Interviewer: The target is an extracellular membrane protein from Legionellaceae that contains a CFEM domain.

Target sequence: MNGSIKGVLACCLLAFGSASFAACPSAAPITSAQFCQSFKAATECHCVFSGLRGGICTNMNQFYIKMINTLGTLPRVCSLQRYTATQECIDDWNCYRYGGLTSDGQLCSGTGHACD

Starting minibinder: SEERRKEKAEVMAKLKGKIKEKVKEAEKIIEKAKDEDDKEYLRMIVKLQVEQVMDEFEEFFDAYGYEETLEVLEEYTFKGPLEAIKRMVDEFNQ

Structure prediction before any mutation:
């Protein structure tokens, strides 16, 4: 008999968040065409490094919603995170989720589109 | 069913007991961080870890039922999440 599907799922539940020792990448500037991809990659890396499962870490909307529901507000989350300045964190998330203009009037991601 | 609701409530109560133990252990590790802002960040991370674990056990129960979920729960130690906290403390203290 092959290992049961229960054994595989139990290993997944027991193997939480073993983060690699590799440094996480940095997001490209908020106005760059590379912003969406780079911000997602950085966020996923930090999420995994924090001992969270990769599934939630690869779904940016789900991760954002979980953070806000658990911790309250984006400014609070961003004031606590260590990876970027508080306002940069707020601007990055707002551009990623909503697109539009940065606080200084430039186009998010070079196009003004949300990243989704 | 009523039986399944009672079983799920029992499993989640046992999980919450283990979570209390995990949080106490995590707090001991967090106290080693030098910066008070880093401690607060790590407490935020522990909250996220707890929420994820609770969601995963609930989903596992819904998929596999009482006996399978209880077996996994009895073996569950939070080793991965706690090691992540230790690693972050070490990194932040550099």
């Amino acid at each position: 008999m092959n290992g049961s599907i229960k054994g595989v799922l139990a290993c997944c539940l027991l193997a939480f968040g073993s983060a690699s020792f590799a440094a996480c990448p940095s997001a490209a500037p908020i106005t760059s065409a590379q912003f969406c991809q780079s911000f997602k990659a950085a966020t996923e890396c930090h999420c995994v490094f924090s001992g969270l499962r990769g599934g939630i870490c690869t779904n940016m909307n789900q991760f954002y919603i979980k953070m806000i529901n658990t911790l309250g507000t984006l400014p609070r989350v961003c004031s606590l995170q260590r990876y970027t300045a508080t306002q940069e964190c707020i601007d990055d998330w707002n551009c990623y989720r909503y697109g539009g203009l940065t606080s200084d009037g430039q186009l998010c991601s070079g196009t003004g589109h949300a990243c989704d | 069913s009523e039986e399944r609701r009672k079983e799920k409530a029992e499993v989640m109560a046992k999980l919450k007991g283990k979570i209390k133990e995990k949080v106490k252990e995590a707090e001991k590790i967090i106290e080693k961080a030098k910066d008070e802002d880093d401690k607060e960040y790590l407490r935020m991370i522990v909250k996220l870890q707890v929420e994820q674990v609770m969601d995963e056990f609930e989903e596992f129960f819904d998929a596999y039922g009482y006996e399978e979920t209880l077996e996994v729960l009895e073996e569950y130690t939070f080793k991965g999440p706690l090691e992540a906290i230790k690693r972050m403390v070490d990194e932040f203290n550099q």

Designer: All structures and effects on binding here are computed predictions, presumably reasonable guesses, and none is measured.

Interviewer: The first round changes the binder's Gly80 to Pro, in helix 4. The glycine grazes target Phe16. What happens?

Designer: The rank is about the same, so the starting sequence remains the working design. Proline makes no lasting target contact, suggesting that the glycine's touch matters little.

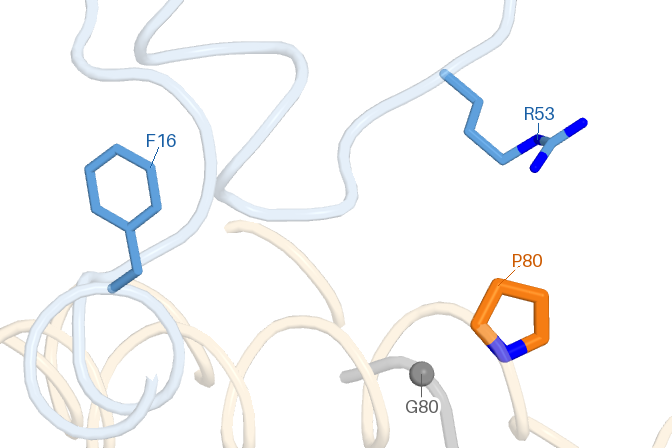
Gly80 to Pro near target Phe16 and Arg53, with the old residue gray, the new one orange and target residues blue. Dashes in these pictures mark polar contacts in a single prediction; a bond that most other predictions lack is treated as absent in the text.

Interviewer: What about Glu3 to Lys, in helix 1, where the glutamate has no steady target partner?

Designer: It ranks about level and is not kept. Lysine finds no partner either, which probably explains why reversing the charge does so little.

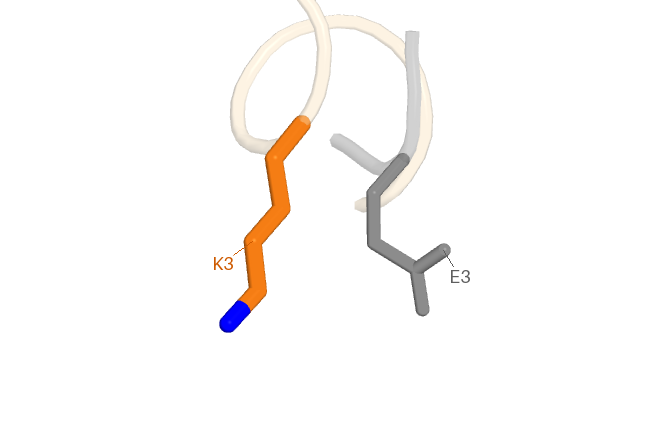
Glu3 to Lys, with no target residue close enough to draw.

Interviewer: Next is Leu48 to His, in helix 2. The leucine rests against target Leu52, Met67, Thr70 and Leu71.

Designer: That ranks far lower, with no reliable placement on the target. This largely hydrophobic patch probably suits a greasy side chain better than a polar ring.

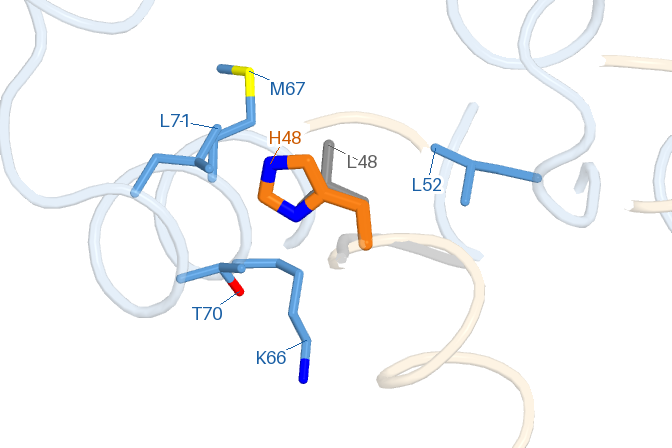
Leu48 to His, overlaid on the earlier pose, with target Leu52, Met67, Thr70 and Leu71.

Interviewer: Now Ile45 to Thr and Gln49 to Tyr in helix 2, plus Tyr76 to Trp in a loop. Ile45 touches target Ser50, Gln49 hydrogen-bonds to that serine's backbone and meets target Leu52, and Tyr76 lies against target Leu14.

Designer: Together they rank much lower, and the binding geometry is uncertain. Losing the backbone hydrogen bond could contribute, but the three effects cannot be separated.

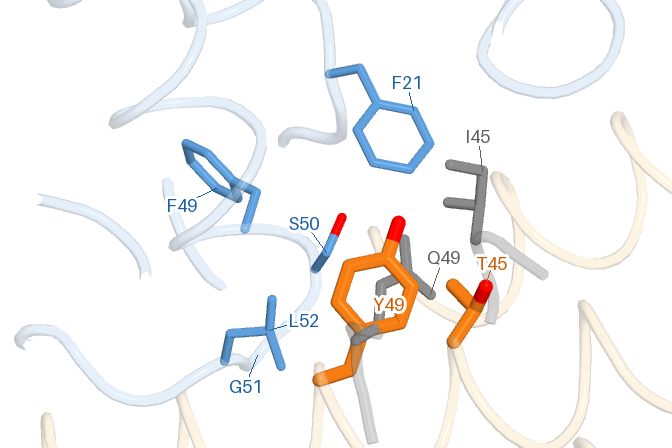
Gln49 to Tyr and Ile45 to Thr near target Phe49, Ser50 and Leu52.

Interviewer: How does Glu91 to Phe fare? This helix 4 glutamate leans on target Phe49.

Designer: It ranks higher and becomes the working design. The binder shifts, and Phe91 meets target Ser20, Phe21 and Phe49. An aromatic ring plausibly suits those two target rings better than a charged carboxylate does.

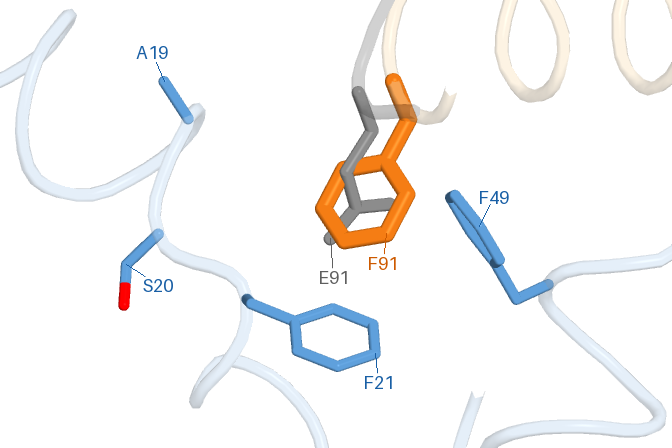
Glu91 to Phe near target Ser20, Phe21 and Phe49.

Interviewer: And Leu48 to Gln? The leucine now contacts target Leu52, Lys66, Met67, Thr70 and Leu71.

Designer: The rank drops sharply, and no dependable complex emerges. Glutamine is close to leucine in size, so the likely problem, as with histidine, is burying polar atoms against a hydrophobic surface.

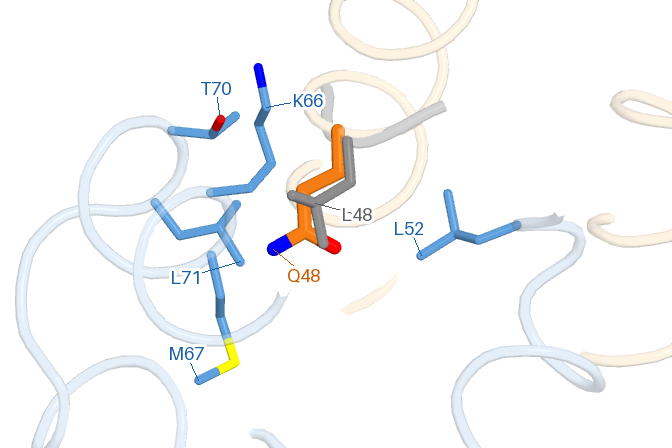
Leu48 to Gln, overlaid on the earlier pose, with target Leu52, Lys66, Met67 and Leu71.

Interviewer: Suppose Leu48 to Gln comes with Glu40 to Tyr. That helix 2 glutamate forms a salt bridge with target Arg76 and touches target Leu80.

Designer: The pair also ranks far lower, with its placement unresolved. The glutamine does that by itself, so I can say only that tyrosine fails to rescue it.

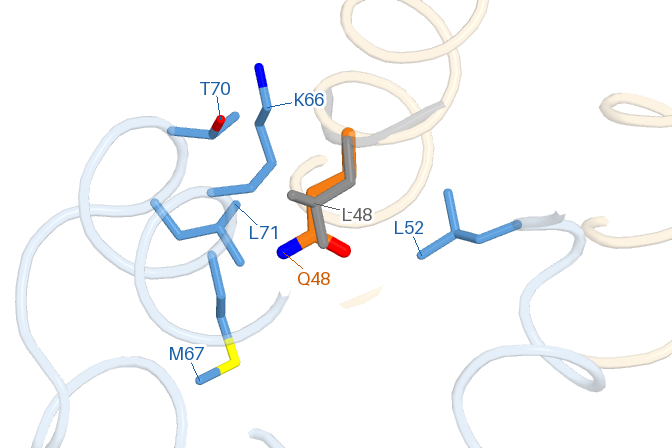
Leu48 to Gln in the double mutant, overlaid on the earlier pose, with target Leu52, Met67 and Leu71.

Interviewer: Next come Gln49 to Leu and Gln94 to Phe. Gln49 still engages target Ser50 and Leu52, while Gln94, at the binder's tail, brushes target Ala19.

Designer: This ranks much lower, and the prediction cannot settle on a pose. Leucine's side chain cannot hydrogen-bond to the target backbone, which may be the cost, though the tail mutation could also matter.

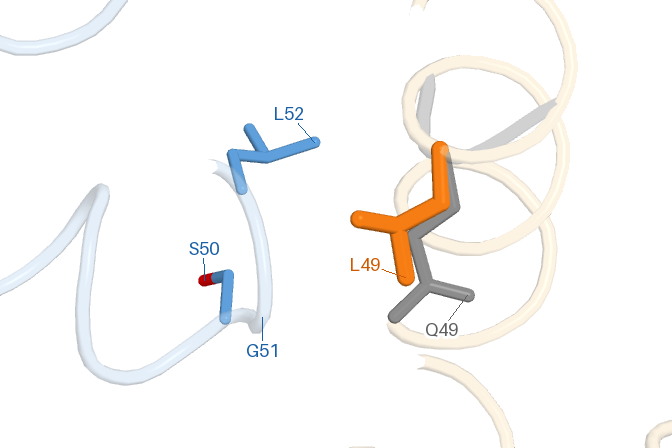
Gln49 to Leu, overlaid on the earlier pose, with target Ser50, Gly51 and Leu52.

Interviewer: What of Tyr41 to Trp with Tyr76 to Phe? Tyr41, in helix 2, sits against target Leu80 and Gln81, and Tyr76 now just reaches target Arg53.

Designer: The combination ranks higher, and both carry forward. Trp41 keeps the tyrosine's partners and adds target Met67, Leu71 and Val77, while Phe76 has no stable contact. The pose shifts: binder Met44 trades target Leu80 for Met67 and Thr70, binder Leu48 leaves Thr70, and binder Glu51 replaces Asp55 in the salt bridge to target Lys66. The larger ring probably covers more hydrophobic surface, although this round does not isolate it.

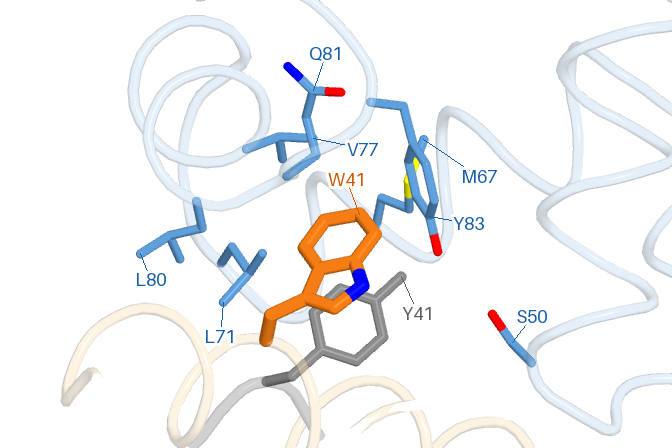
Tyr41 to Trp near target Met67, Leu71, Val77, Leu80 and Gln81.

Interviewer: Then Gln49 to His with Arg87 to Trp. Gln49 has the same partners as before. Arg87, in helix 4, contacts target Gly17 and Phe21 and hydrogen-bonds to the glycine's backbone.

Designer: They rank far below the working design, without a trustworthy pose. Both original side chains bond to the target backbone, and rigid rings may be unable to reproduce that geometry. Either mutation could be responsible.

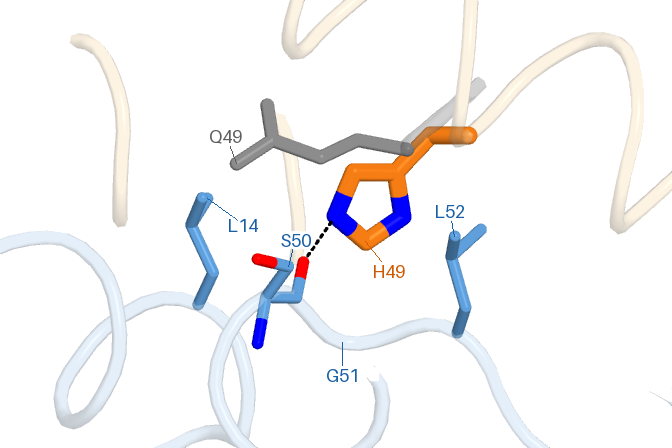
Gln49 to His near target Leu14, Ser50, Gly51 and Leu52.

Interviewer: Consider Leu48 to Val, Gln52 to Phe and Phe60 to Ile, all in helix 2. Leu48 touches target Leu52, Phe63 and Lys66. Gln52 meets target Leu52 and Arg53, hydrogen-bonding to the arginine's backbone, and Phe60 touches target Leu9.

Designer: The result ranks much lower. Val48 retains only target Leu52, Phe52 meets target Ile56 instead of the old partners, and Ile60 has no steady contact. Binder Met44 also loses target Met67. Thinner packing and the missing hydrogen bond may both contribute.

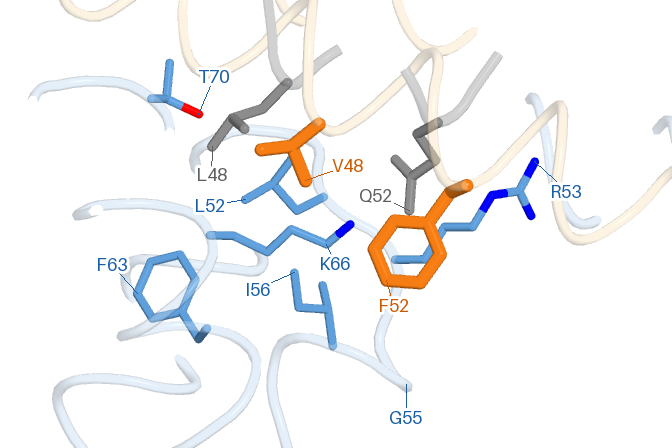
Gln52 to Phe and Leu48 to Val near target Leu52, Arg53, Ile56 and Phe63.

Interviewer: How about Pro81 to Leu, in helix 4? The proline makes no sustained target contact.

Designer: It ranks lower, so proline stays. Leucine only skims target Gly51, and the contacts do not explain the decline.

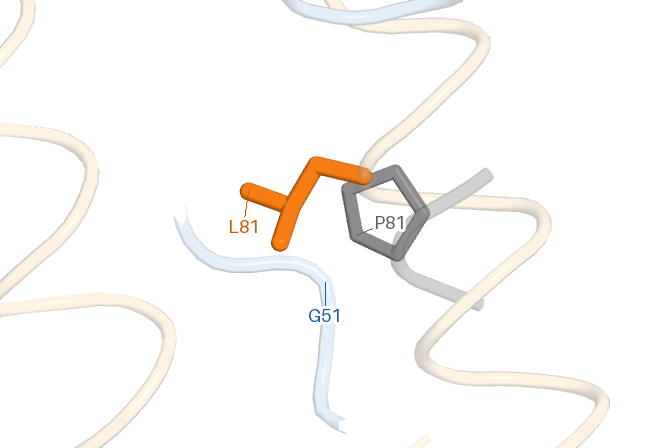
Pro81 to Leu near target Gly51.

Interviewer: And Ile45 to Arg, where the isoleucine rests on target Ser50?

Designer: That falls far down the ranking, with no convincing docked arrangement. A long, charged side chain is probably hard to accommodate in the middle of helix 2's contact face.

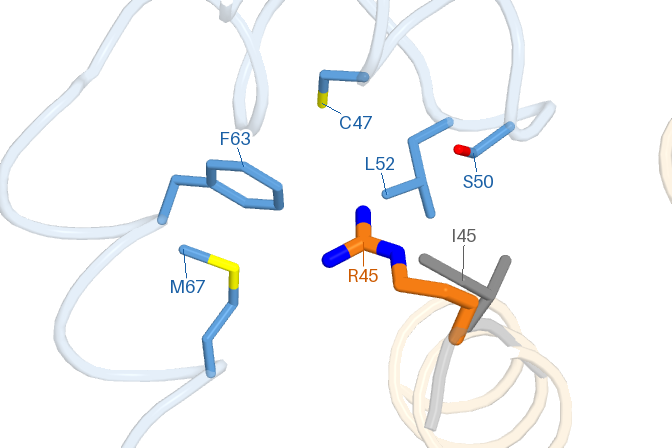
Ile45 to Arg, overlaid on the earlier pose, with target Ser50, Leu52, Phe63 and Met67.

Interviewer: This round combines Glu25 to Lys in helix 1 with Glu74 to Lys and Glu75 to Met in helix 3. None of these glutamates consistently touches the target.

Designer: The trio ranks higher and joins the working design. Met75 reaches target Leu13, and binder Gln52 gains target Ile56, while neither lysine finds a steady partner. The added hydrophobic contact may help, but so may the less negative overall charge.

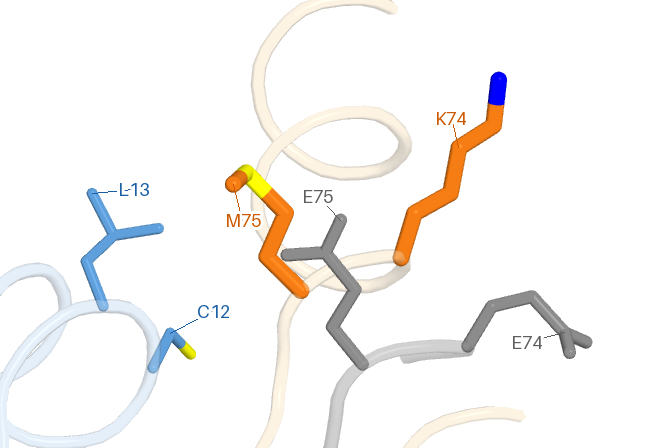
Glu75 to Met and Glu74 to Lys, with target Cys12 and Leu13.

Interviewer: What does Trp41 to Tyr do? The tryptophan currently covers target Met67, Leu71, Leu80 and Gln81.

Designer: It ranks far lower. Tyrosine keeps only target Leu80 and Gln81. In the shifted pose, binder Met44 and Lys47 gain packing, but binder Asp37 loses target Arg76 and Leu80, and binder Glu40 loses target Leu71. This reversal isolates position 41 and supports the idea that tryptophan's broader ring matters.

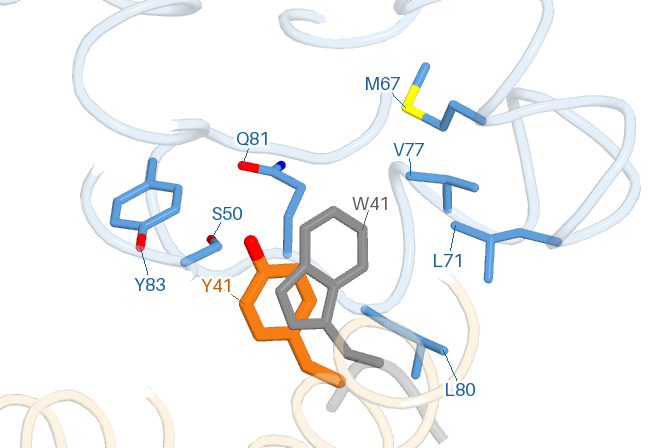
Trp41 to Tyr near target Met67, Leu71, Leu80 and Gln81.

Interviewer: Next is Glu40 to Pro. The glutamate pairs with target Arg76 and lies against target Leu71 and Leu80.

Designer: The rank is much lower, and the binder's position is unclear. Proline removes the charge and lacks the backbone hydrogen that helices use for bonding, so it may also distort helix 2.

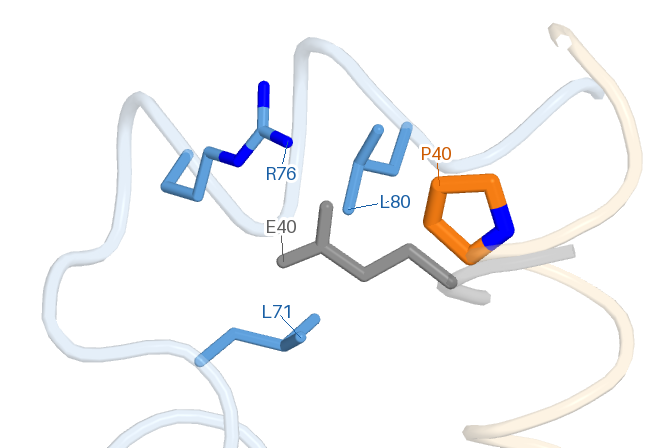
Glu40 to Pro, overlaid on the earlier pose, with target Leu71, Arg76 and Leu80.

Interviewer: What about Met44 to Glu with Glu51 to Tyr, both in helix 2? Met44 contacts target Met67, Thr70 and Leu71, and Glu51 pairs with target Lys66.

Designer: These rank far lower too. The pose moves, Glu44 keeps only target Leu71, and Tyr51 touches target Thr70 in place of the salt bridge. Binder Asp37, Glu40 and Lys47 also lose interactions. Placing a charge on the hydrophobic patch and removing a charge pair are both plausible causes.

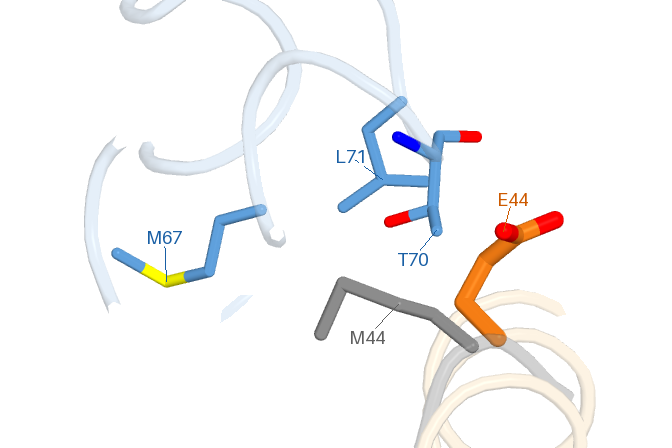
Met44 to Glu near target Met67, Thr70 and Leu71.

Interviewer: Now Trp41 to Phe, Gln52 to Trp and Glu56 to Trp, along helix 2. Trp41 covers the same patch, and Gln52 meets target Leu52, Arg53 and Ile56 with its backbone bond intact. Glu56 touches target Val8 and forms a salt bridge with target Arg53.

Designer: The variant ranks much lower and has no well-defined pose. It shrinks the ring at 41 and replaces both polar partners of target Arg53, and any of these changes might account for that.

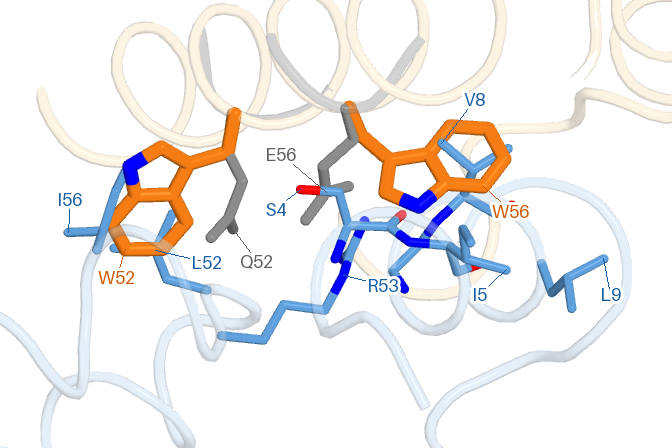
Gln52 to Trp and Glu56 to Trp, overlaid on the earlier pose, with target Val8, Leu52, Arg53 and Ile56.

Interviewer: And Glu40 to Pro with Glu83 to Asp? Glu40 still engages target Leu71, Arg76 and Leu80, while Glu83, in helix 4, grazes target Ala15.

Designer: This pair ranks far lower. Pro40 only brushes target Leu80, and Asp83 has no regular partner. The shifted binder gains contacts with target Arg82 and Phe49, but its Asp37 and Met44 lose others. Proline is the likely cause, given its effect alone.

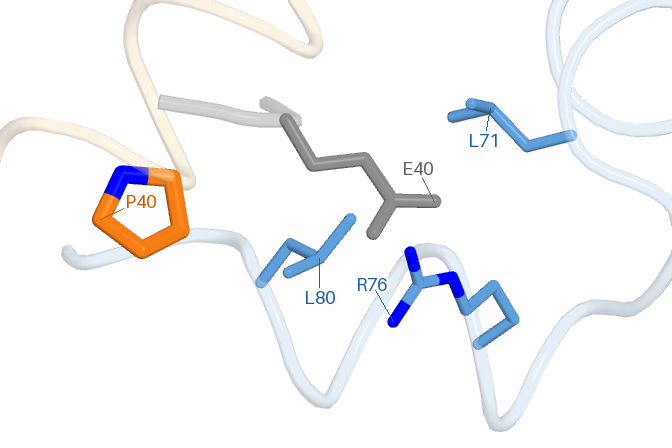
Glu40 to Pro near target Leu71, Arg76 and Leu80.

Interviewer: Which design ranks highest overall?

Designer: The one carrying Glu25 to Lys, Tyr41 to Trp, Glu74 to Lys, Glu75 to Met, Tyr76 to Phe and Glu91 to Phe. It ranks far above the start, and its interface is predicted with confidence.

Final sequence: SEERRKEKAEVMAKLKGKIKEKVKKAEKIIEKAKDEDDKEWLRMIVKLQVEQVMDEFEEFFDAYGYEETLEVLKMFTFKGPLEAIKRMVDFFNQ

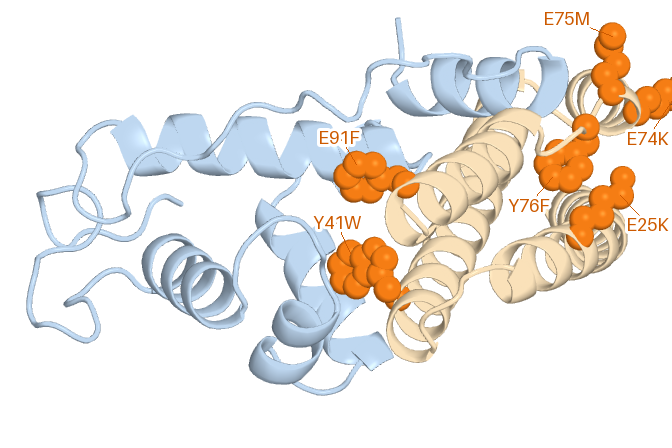
The final complex, with the target pale blue, the binder pale orange and side chains that differ from the start as orange spheres.

Interviewer: So what does this target want from a binder?

Designer: The predictions favor a hydrophobic face on helix 2. Binder Trp41, Met44 and Leu48 cover the target surface formed by Leu52, Phe63, Met67, Leu71 and Leu80, with binder Ile45 against target Ser50. Single mutations give the clearest support for a broad aromatic ring at 41, a nonpolar side chain at 48 and isoleucine over arginine at 45.

Around that face, they favor binder Gln49 and Gln52 hydrogen-bonding to the target backbone, and acidic side chains facing the target's positive charges: Asp37 and Glu40 to target Arg76, Asp38 to target Arg82, Glu51 to target Lys66, and Glu56 to target Arg53. That evidence comes mostly from contacts and combined mutations. Hydrophobic residues at binder positions 75 and 91 also appear favorable, although Met75 is never tried alone and Phe91 has no steady contact in the final pose.

The predictions argue against polar residues at 48, arginine at 45, proline at 40, leucine at 81 and a return to tyrosine at 41. Every combination that replaces binder Met44, Gln49 or Gln52 also ranks far lower.